# Fitting a nanobody to the helical face of a BLUF domain-containing protein

How do you grip a surface where greasy side chains sit beside charged ones? The target, a BLUF domain-containing protein from Pseudomonadota, presents a largely helical site that mixes leucine, isoleucine and small alanines with serines and arginines. A binder must cover the nonpolar patches while leaving the polar groups with either water or a partner. All structures and binding outcomes here come from computation, not from measurement.

Target sequence: MQDSKPLHRLIYTSRANNPIDTATILTQARRNNAELGITGGLALLDGTFIQYLEGSEGAVNDIFSRICRDPRHRDVRVLEQRAVSQRMFGDWSMTFLAWTDRTKLIFRSFSPGLGLDLYETDPMTAAPLFRAWAATEDWKPLAP

Starting nanobody: EVQLVESGGGLVQAGGSLRLSCVASGITLSNYFMAWYRQPPGNERDWVATILEDLTFYADSVKGRFTVSRDNAKNTLYLQMNSLEPEDTATYYCWDFLNDIWGQGTLVTVSS

Computed backbone of the complex, before any changes:
């Protein structure tokens, strides 16, 4: 069934504070996102997060406010926020990117001259990057 | 020894079309891991389009107007550019991001 209501997406990057229990963070994000009708994808590399969130504008803003107050990371940088017509991540309340040669090459194609530093993701290509990643099977949804 | 050579640039009026070619030599491109970037005069290099195997992706500014295609027999990547606008004026580069090889670029000038 196609969503008929306006959807909102938000893409941000941030740096993790200290070593992170990513399983706990992802479990908490999935519970909260499922309750609010949020879907999305998350990648973490070398202590840097990049996350794509989509849902109603109110729900996305609510989740993002919680993210900004979360002491487990810092330097939250919004890459893109806009209305969209369709979900990219369908039924997944949150899914986690697997780092394979393919998903690394996808990131590299949008970041010439840069290493795998997710924080330096170009805002102009953040949505295409997630679309390219979402076209692969290299995602690992965690059990709730 | 390994080279990418772009061609097909030139002067064109707004609303016109051009097809850019990127020919690889010294390697065989069996799976395309290629991107088109452009550098407008006096500005930074901007992403235009990516081909990754059978998947293609486009910058919002060119979606619907530009199309990437390939000819494996000729070891060539193409960028078909339609409905050109003055803002498309730039030097266009192809980039093999698997092997980290850039072409030398081809200039496209779109006059109003």
């Amino acid at each position: 069934m196609q969503d008929s209501k306006p959807l909102h997406r938000l893409i941000y990057t941030s740096r993790a504070n200290n070593p992170i229990d990513t399983a706990t963070i992802l479990t908490q994000a999935r519970r909260n996102n499922a309750e609010l009708g949020i879907t999305g994808g998350l990648a973490l590399l070398d202590g840097t997060f990049i996350q794509y969130l989509e849902g109603s504008e109110g729900a996305v803003n609510d989740i993002f406010s919680r993210i900004c107050r979360d002491p487990r990371h810092r330097d939250v940088r919004v890459l893109e926020q806009r209305a969209v017509s369709q979900r990219m991540f369908g039924d997944w309340s949150m899914t986690f990117l697997a780092w394979t040669d393919r998903t690394k090459l996808i990131f590299r194609s949008f970041s010439p001259g840069l290493g795998l530093d997710l924080y330096e993701t170009d805002p102009m290509t953040a949505a295409p990057l997630f679309r390219a990643w979402a076209a692969t099977e290299d995602w690992k949804p965690l059990a709730p | 020894e390994v080279q990418l050579v772009e061609s097909g640039g030139g002067l064109v009026q707004a609303g016109g079309s051009l097809r850019l070619s990127c020919v690889a030599s010294g390697i065989t491109l069996s799976n395309y891991f290629m991107a088109w970037y452009r550098q407008p005069p006096g500005n930074e290099r901007d992403w235009v389009a990516t081909i990754l195997e059978d998947l293609t992706f486009y910058a919002d500014s060119v979606k619907g107007r530009f199309t990437v295609s390939r000819d494996n027999a000729k070891n060539t990547l193409y960028l078909q550019m339609n409905s050109l606008e003055p803002e498309d004026t730039a030097t266009y580069y192809c980039w093999d991001f698997l092997n980290d090889i850039w072409g030398q670029g081809t200039l496209v000038t779109v006059s109003s």

Numbering runs sequentially along each chain rather than by an antibody scheme. The starting design, our first lead, meets the target with its framework as well as its three variable loops, CDR1, CDR2 and CDR3.

## Trial 1: F57Y

The likely effect of F57Y is that predicted binding gets much weaker. Binder F57, in CDR2, rests against target A132, whereas the tyrosine variant has no reliable bound pose. Tyrosine adds only a hydroxyl, so one inference is that this polar tip is poorly accommodated by the alanine patch. F57 stays.

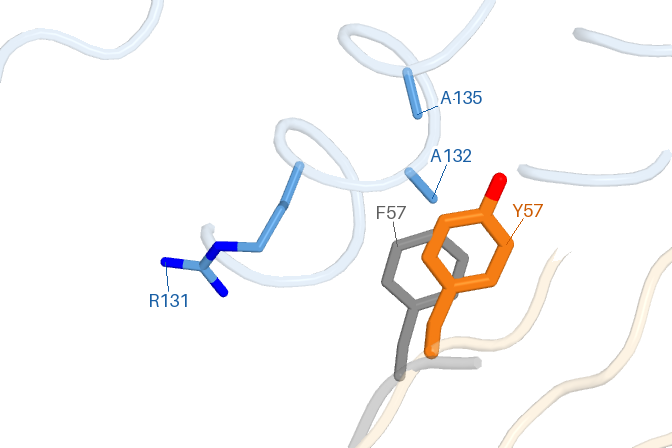
F57Y beside target R131, A132 and A135, with the old side chain in gray, the new one in orange and target residues in blue. Dashes in these pictures mark polar contacts in a single prediction; the text counts only contacts that most of the models share.

## Trial 2: S30D+L52F+N99R

Against the target, the S30D+L52F+N99R variant is predicted to perform far worse than the current lead. Of these binder residues, only L52 in CDR2 starts with a steady contact, against target I106. The variant cannot be placed confidently, and the blame cannot be divided among three simultaneous substitutions. The set is dropped.

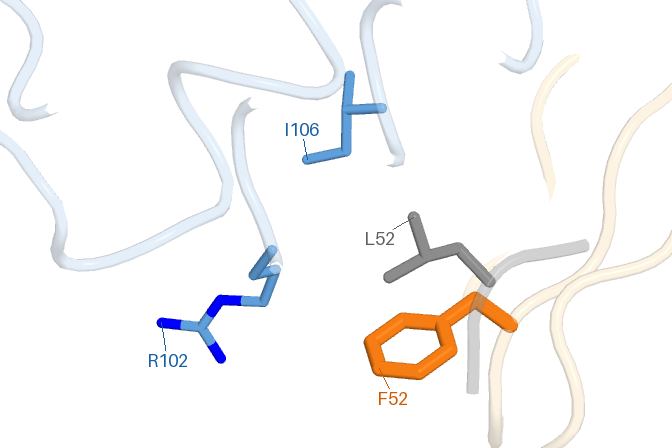
L52F near target R102 and I106, with the variant overlaid on the earlier design's pose.

## Trial 3: L98F

In this binder, L98F sharply reduces predicted binding. Binder L98, in CDR3, lies against target L105, and with phenylalanine no dependable complex emerges. Both side chains are hydrophobic, which suggests a problem of shape: a flat ring may not fit where a branched chain does. L98 is retained.

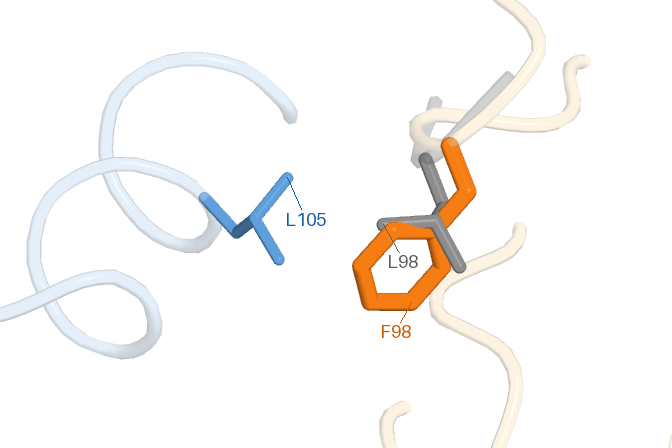
L98F next to target L105, with the variant superimposed on the earlier pose.

## Trial 4: S30D+N31D+Y32F

Think of S30D+N31D+Y32F as an upgrade to predicted binding. None of these CDR1 residues touches the target consistently, before or after, so contacts do not explain the gain. The added negative charge might complement the site's arginines at a distance, but no substitution is tested alone. All three enter the current lead.

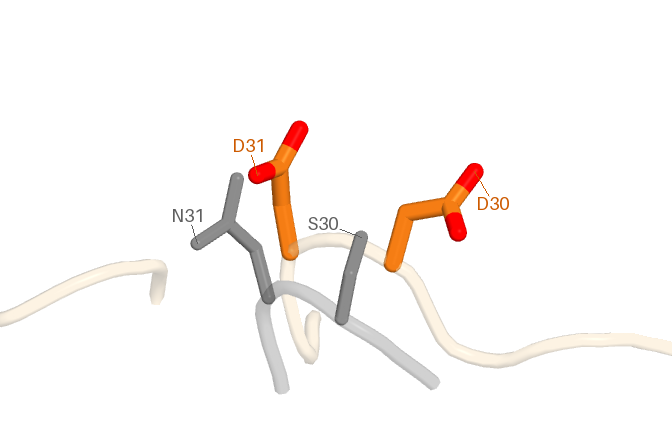
S30D and N31D, with no target residue close enough to draw.

## Trial 5: F33H

A change is made to the binder: F33H. The computed outcome for binding is an improvement. Binder F33, in CDR1, leans on target L105, while the smaller, more polar histidine keeps no steady contact. The contacts leave this gain unexplained, though they show that a hydrophobic contact can be dispensable. H33 is carried forward.

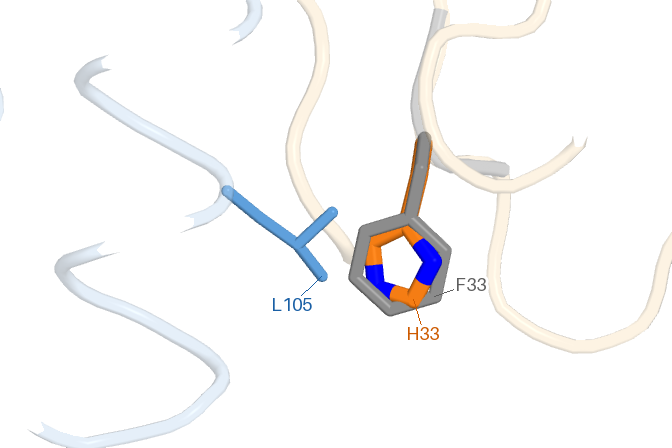
F33H alongside target L105.

## Trial 6: F57W

F57W likely leaves complex formation about unchanged, according to the prediction. In the current lead, binder F57 covers target A132 and A135; tryptophan keeps A132 and trades A135 for target I106. There appears to be room for a larger ring, so bulk alone is an unlikely explanation for the tyrosine result. Without a gain, F57 stays.

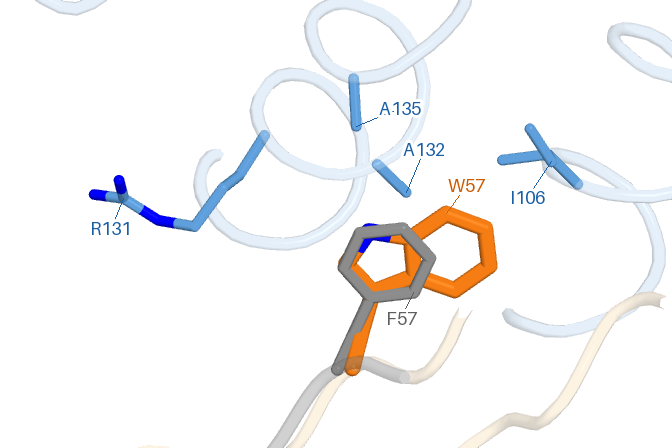
F57W among target I106, R131, A132 and A135.

## Trial 7: F97D+L98M+D100G

The expected effect of F97D+L98M+D100G is much weaker binding. In CDR3, binder F97 presses on target L105 and S109 and makes a backbone hydrogen bond to target R108. Binder L98 also meets L105, while binder D100 only grazes R108. The variant yields no trustworthy pose. Putting a carboxylate against leucine is plausibly costly, but the other substitutions may contribute. None is kept.

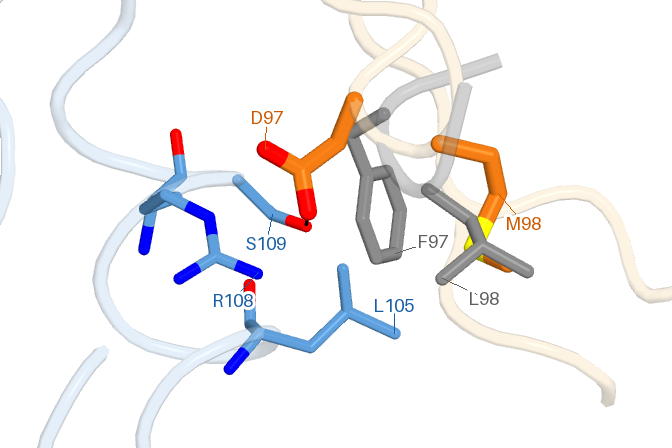
F97D and L98M with target L105, R108 and S109.

## Trial 8: F97W

Against the target, the F97W variant is computed to perform far worse than the current lead. Phenylalanine fits against target L105 and S109, but with tryptophan the binder's placement becomes uncertain. The larger double ring may crowd this part of the helix, although the same exchange is tolerated at binder position 57. F97 remains.

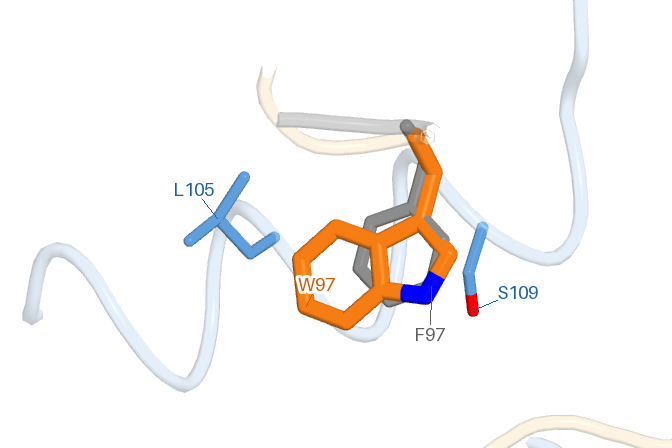
F97W by target L105 and S109, with the variant laid over the earlier pose.

## Trial 9: F97L

In this binder, F97L reduces modelled binding. Leucine preserves the contacts with target L105 and S109 and the backbone hydrogen bond to target R108. Elsewhere, binder T50 gains contact with S109 and binder D100 forms a salt bridge with R108, while binder L52 loses contact with target R102.

Keeping the same partners does not guarantee an equally good fit. With both a larger and a smaller hydrophobic residue faring worse, phenylalanine's size and flat face seem well matched here. The current lead is unchanged.

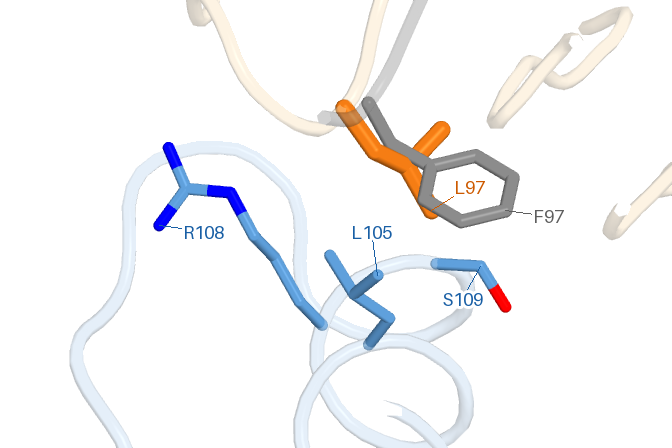
F97L facing target L105, R108 and S109.

## Trial 10: W95G

Think of W95G as a large downgrade to expected binding. Binder W95, in CDR3, spans target R108, S109 and P112, and the glycine variant has no convincing pose. Tryptophan offers a broad surface to proline's ring and arginine's long side chain. Removing it probably leaves a gap and may loosen the backbone, and W95 is kept.

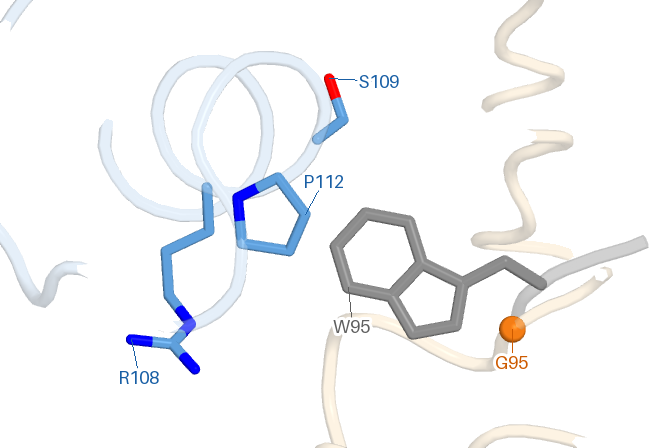
W95G with target R108, S109 and P112.

## Trial 11: F57M

The binder receives F57M, and the predicted outcome is essentially no change in binding. Methionine touches target R131 and A132 in place of A132 and A135, and binder L55 gains contact with A132. A sizeable, flexible nonpolar chain can apparently stand in for a ring here. The current lead still keeps F57.

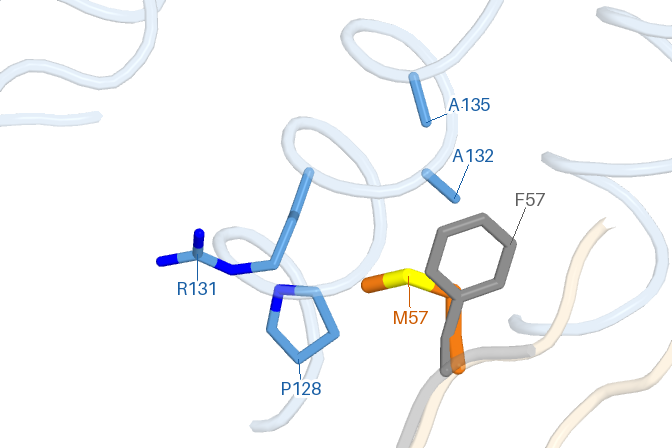
F57M near target P128, R131, A132 and A135.

## Trial 12: F57L+F97Q+L98W

F57L+F97Q+L98W is predicted to strongly disfavor complex formation. It alters the binder's contacts with target A132 and A135 and its CDR3 contacts around target L105, and no reliable pose results. Earlier single substitutions make binder positions 97 and 98 reasonable suspects, but the effect of F57L alone is unknown. All three are discarded.

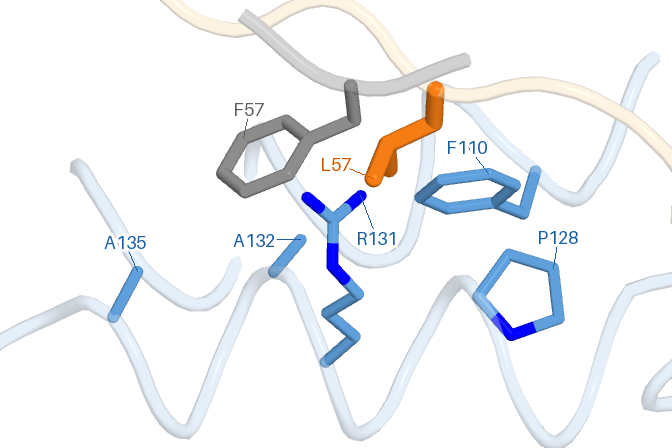
F57L amid target F110, P128, R131, A132 and A135.

## Trial 13: L52F

The likely effect of L52F is that computed binding gets stronger. Binder L52 contacts target R102 and I106; phenylalanine keeps both and reaches target L105, plausibly covering the hydrophobic ridge more fully. Binder D60 also gains a salt bridge with target R82. F52 joins the current lead.

Both S30D and L52F from trial 2 now sit in an improved design. That casts suspicion on N99R, although the surrounding sequence has changed too.

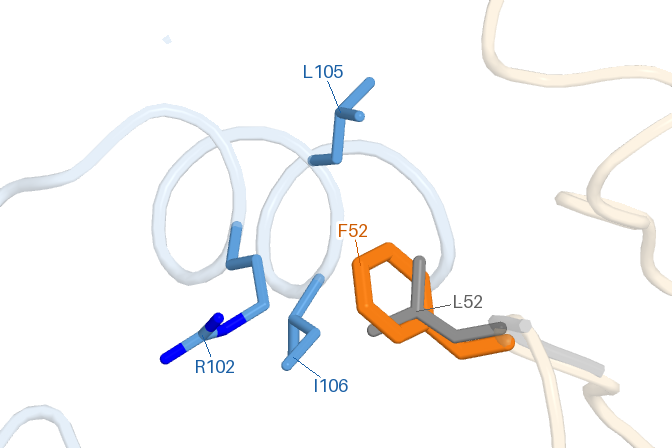
L52F against target R102, L105 and I106.

## Trial 14: F57P

Against the target, the F57P variant is expected to perform worse than the current lead. The pose shifts, and proline gives up target A132 and A135, merely brushing target S109. Its short ring probably cannot reach across the alanine patch, and its constrained backbone may reshape CDR2. It is not adopted.

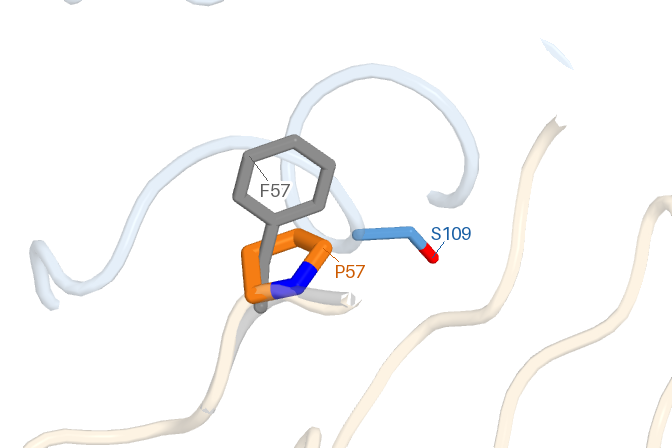
F57P near target S109, with the old binder overlaid on the new pose.

## Trial 15: F57G

In this binder, F57G greatly reduces predicted binding. Glycine removes the side chain covering target A132 and A135, and the complex can no longer be modelled with confidence. Given that tryptophan and methionine are tolerated, this position appears to need substantial nonpolar surface. F57 stays.

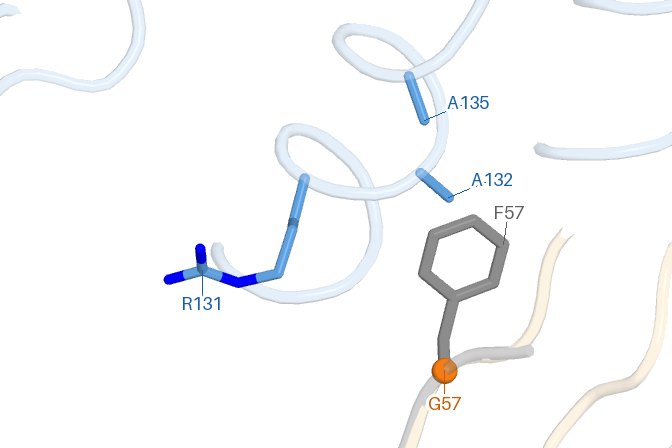
F57G beside target R131, A132 and A135, with the variant placed on the earlier pose.

## The final design

The best design carries S30D+N31D+Y32F+F33H+L52F. It is predicted to bind far better than the start, with moderate confidence in its modelled interface.

Final sequence: EVQLVESGGGLVQAGGSLRLSCVASGITLDDFHMAWYRQPPGNERDWVATIFEDLTFYADSVKGRFTVSRDNAKNTLYLQMNSLEPEDTATYYCWDFLNDIWGQGTLVTVSS

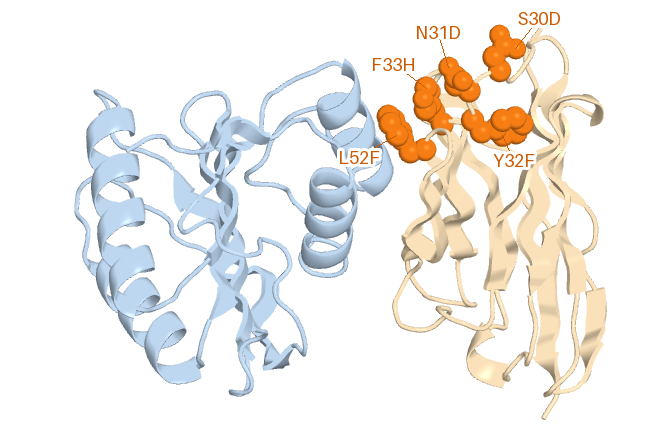
The whole final complex, with the target in pale blue, the binder in pale orange and side chains that differ from the start as orange spheres.

## What this target wants from a binder

The predictions favor closely fitted hydrophobic side chains along the helix bearing target L105 and S109. In the binder, that means tryptophan at 95, phenylalanine at 52 and 97, and leucine at 98. Over target A132 and A135, binder position 57 accepts phenylalanine, tryptophan or methionine, with binder L55 alongside.

The framework supplies further contacts that no trial tests directly. Binder W47 meets target F110, T125 and P128, binder Y37 and W102 lie against target P112, and Y37 hydrogen bonds to the backbone of target S109. Binder D60 and D100 pair with target R82 and R108, respectively. In CDR1, the predictions prefer H33 and the combination of D30, D31 and F32, despite their lack of steady contacts.

They disfavor tyrosine, proline or glycine at binder position 57, glycine at 95, tryptophan or leucine at 97, and phenylalanine at 98. On this surface, the modelled preference depends on a side chain's shape as well as its hydrophobicity.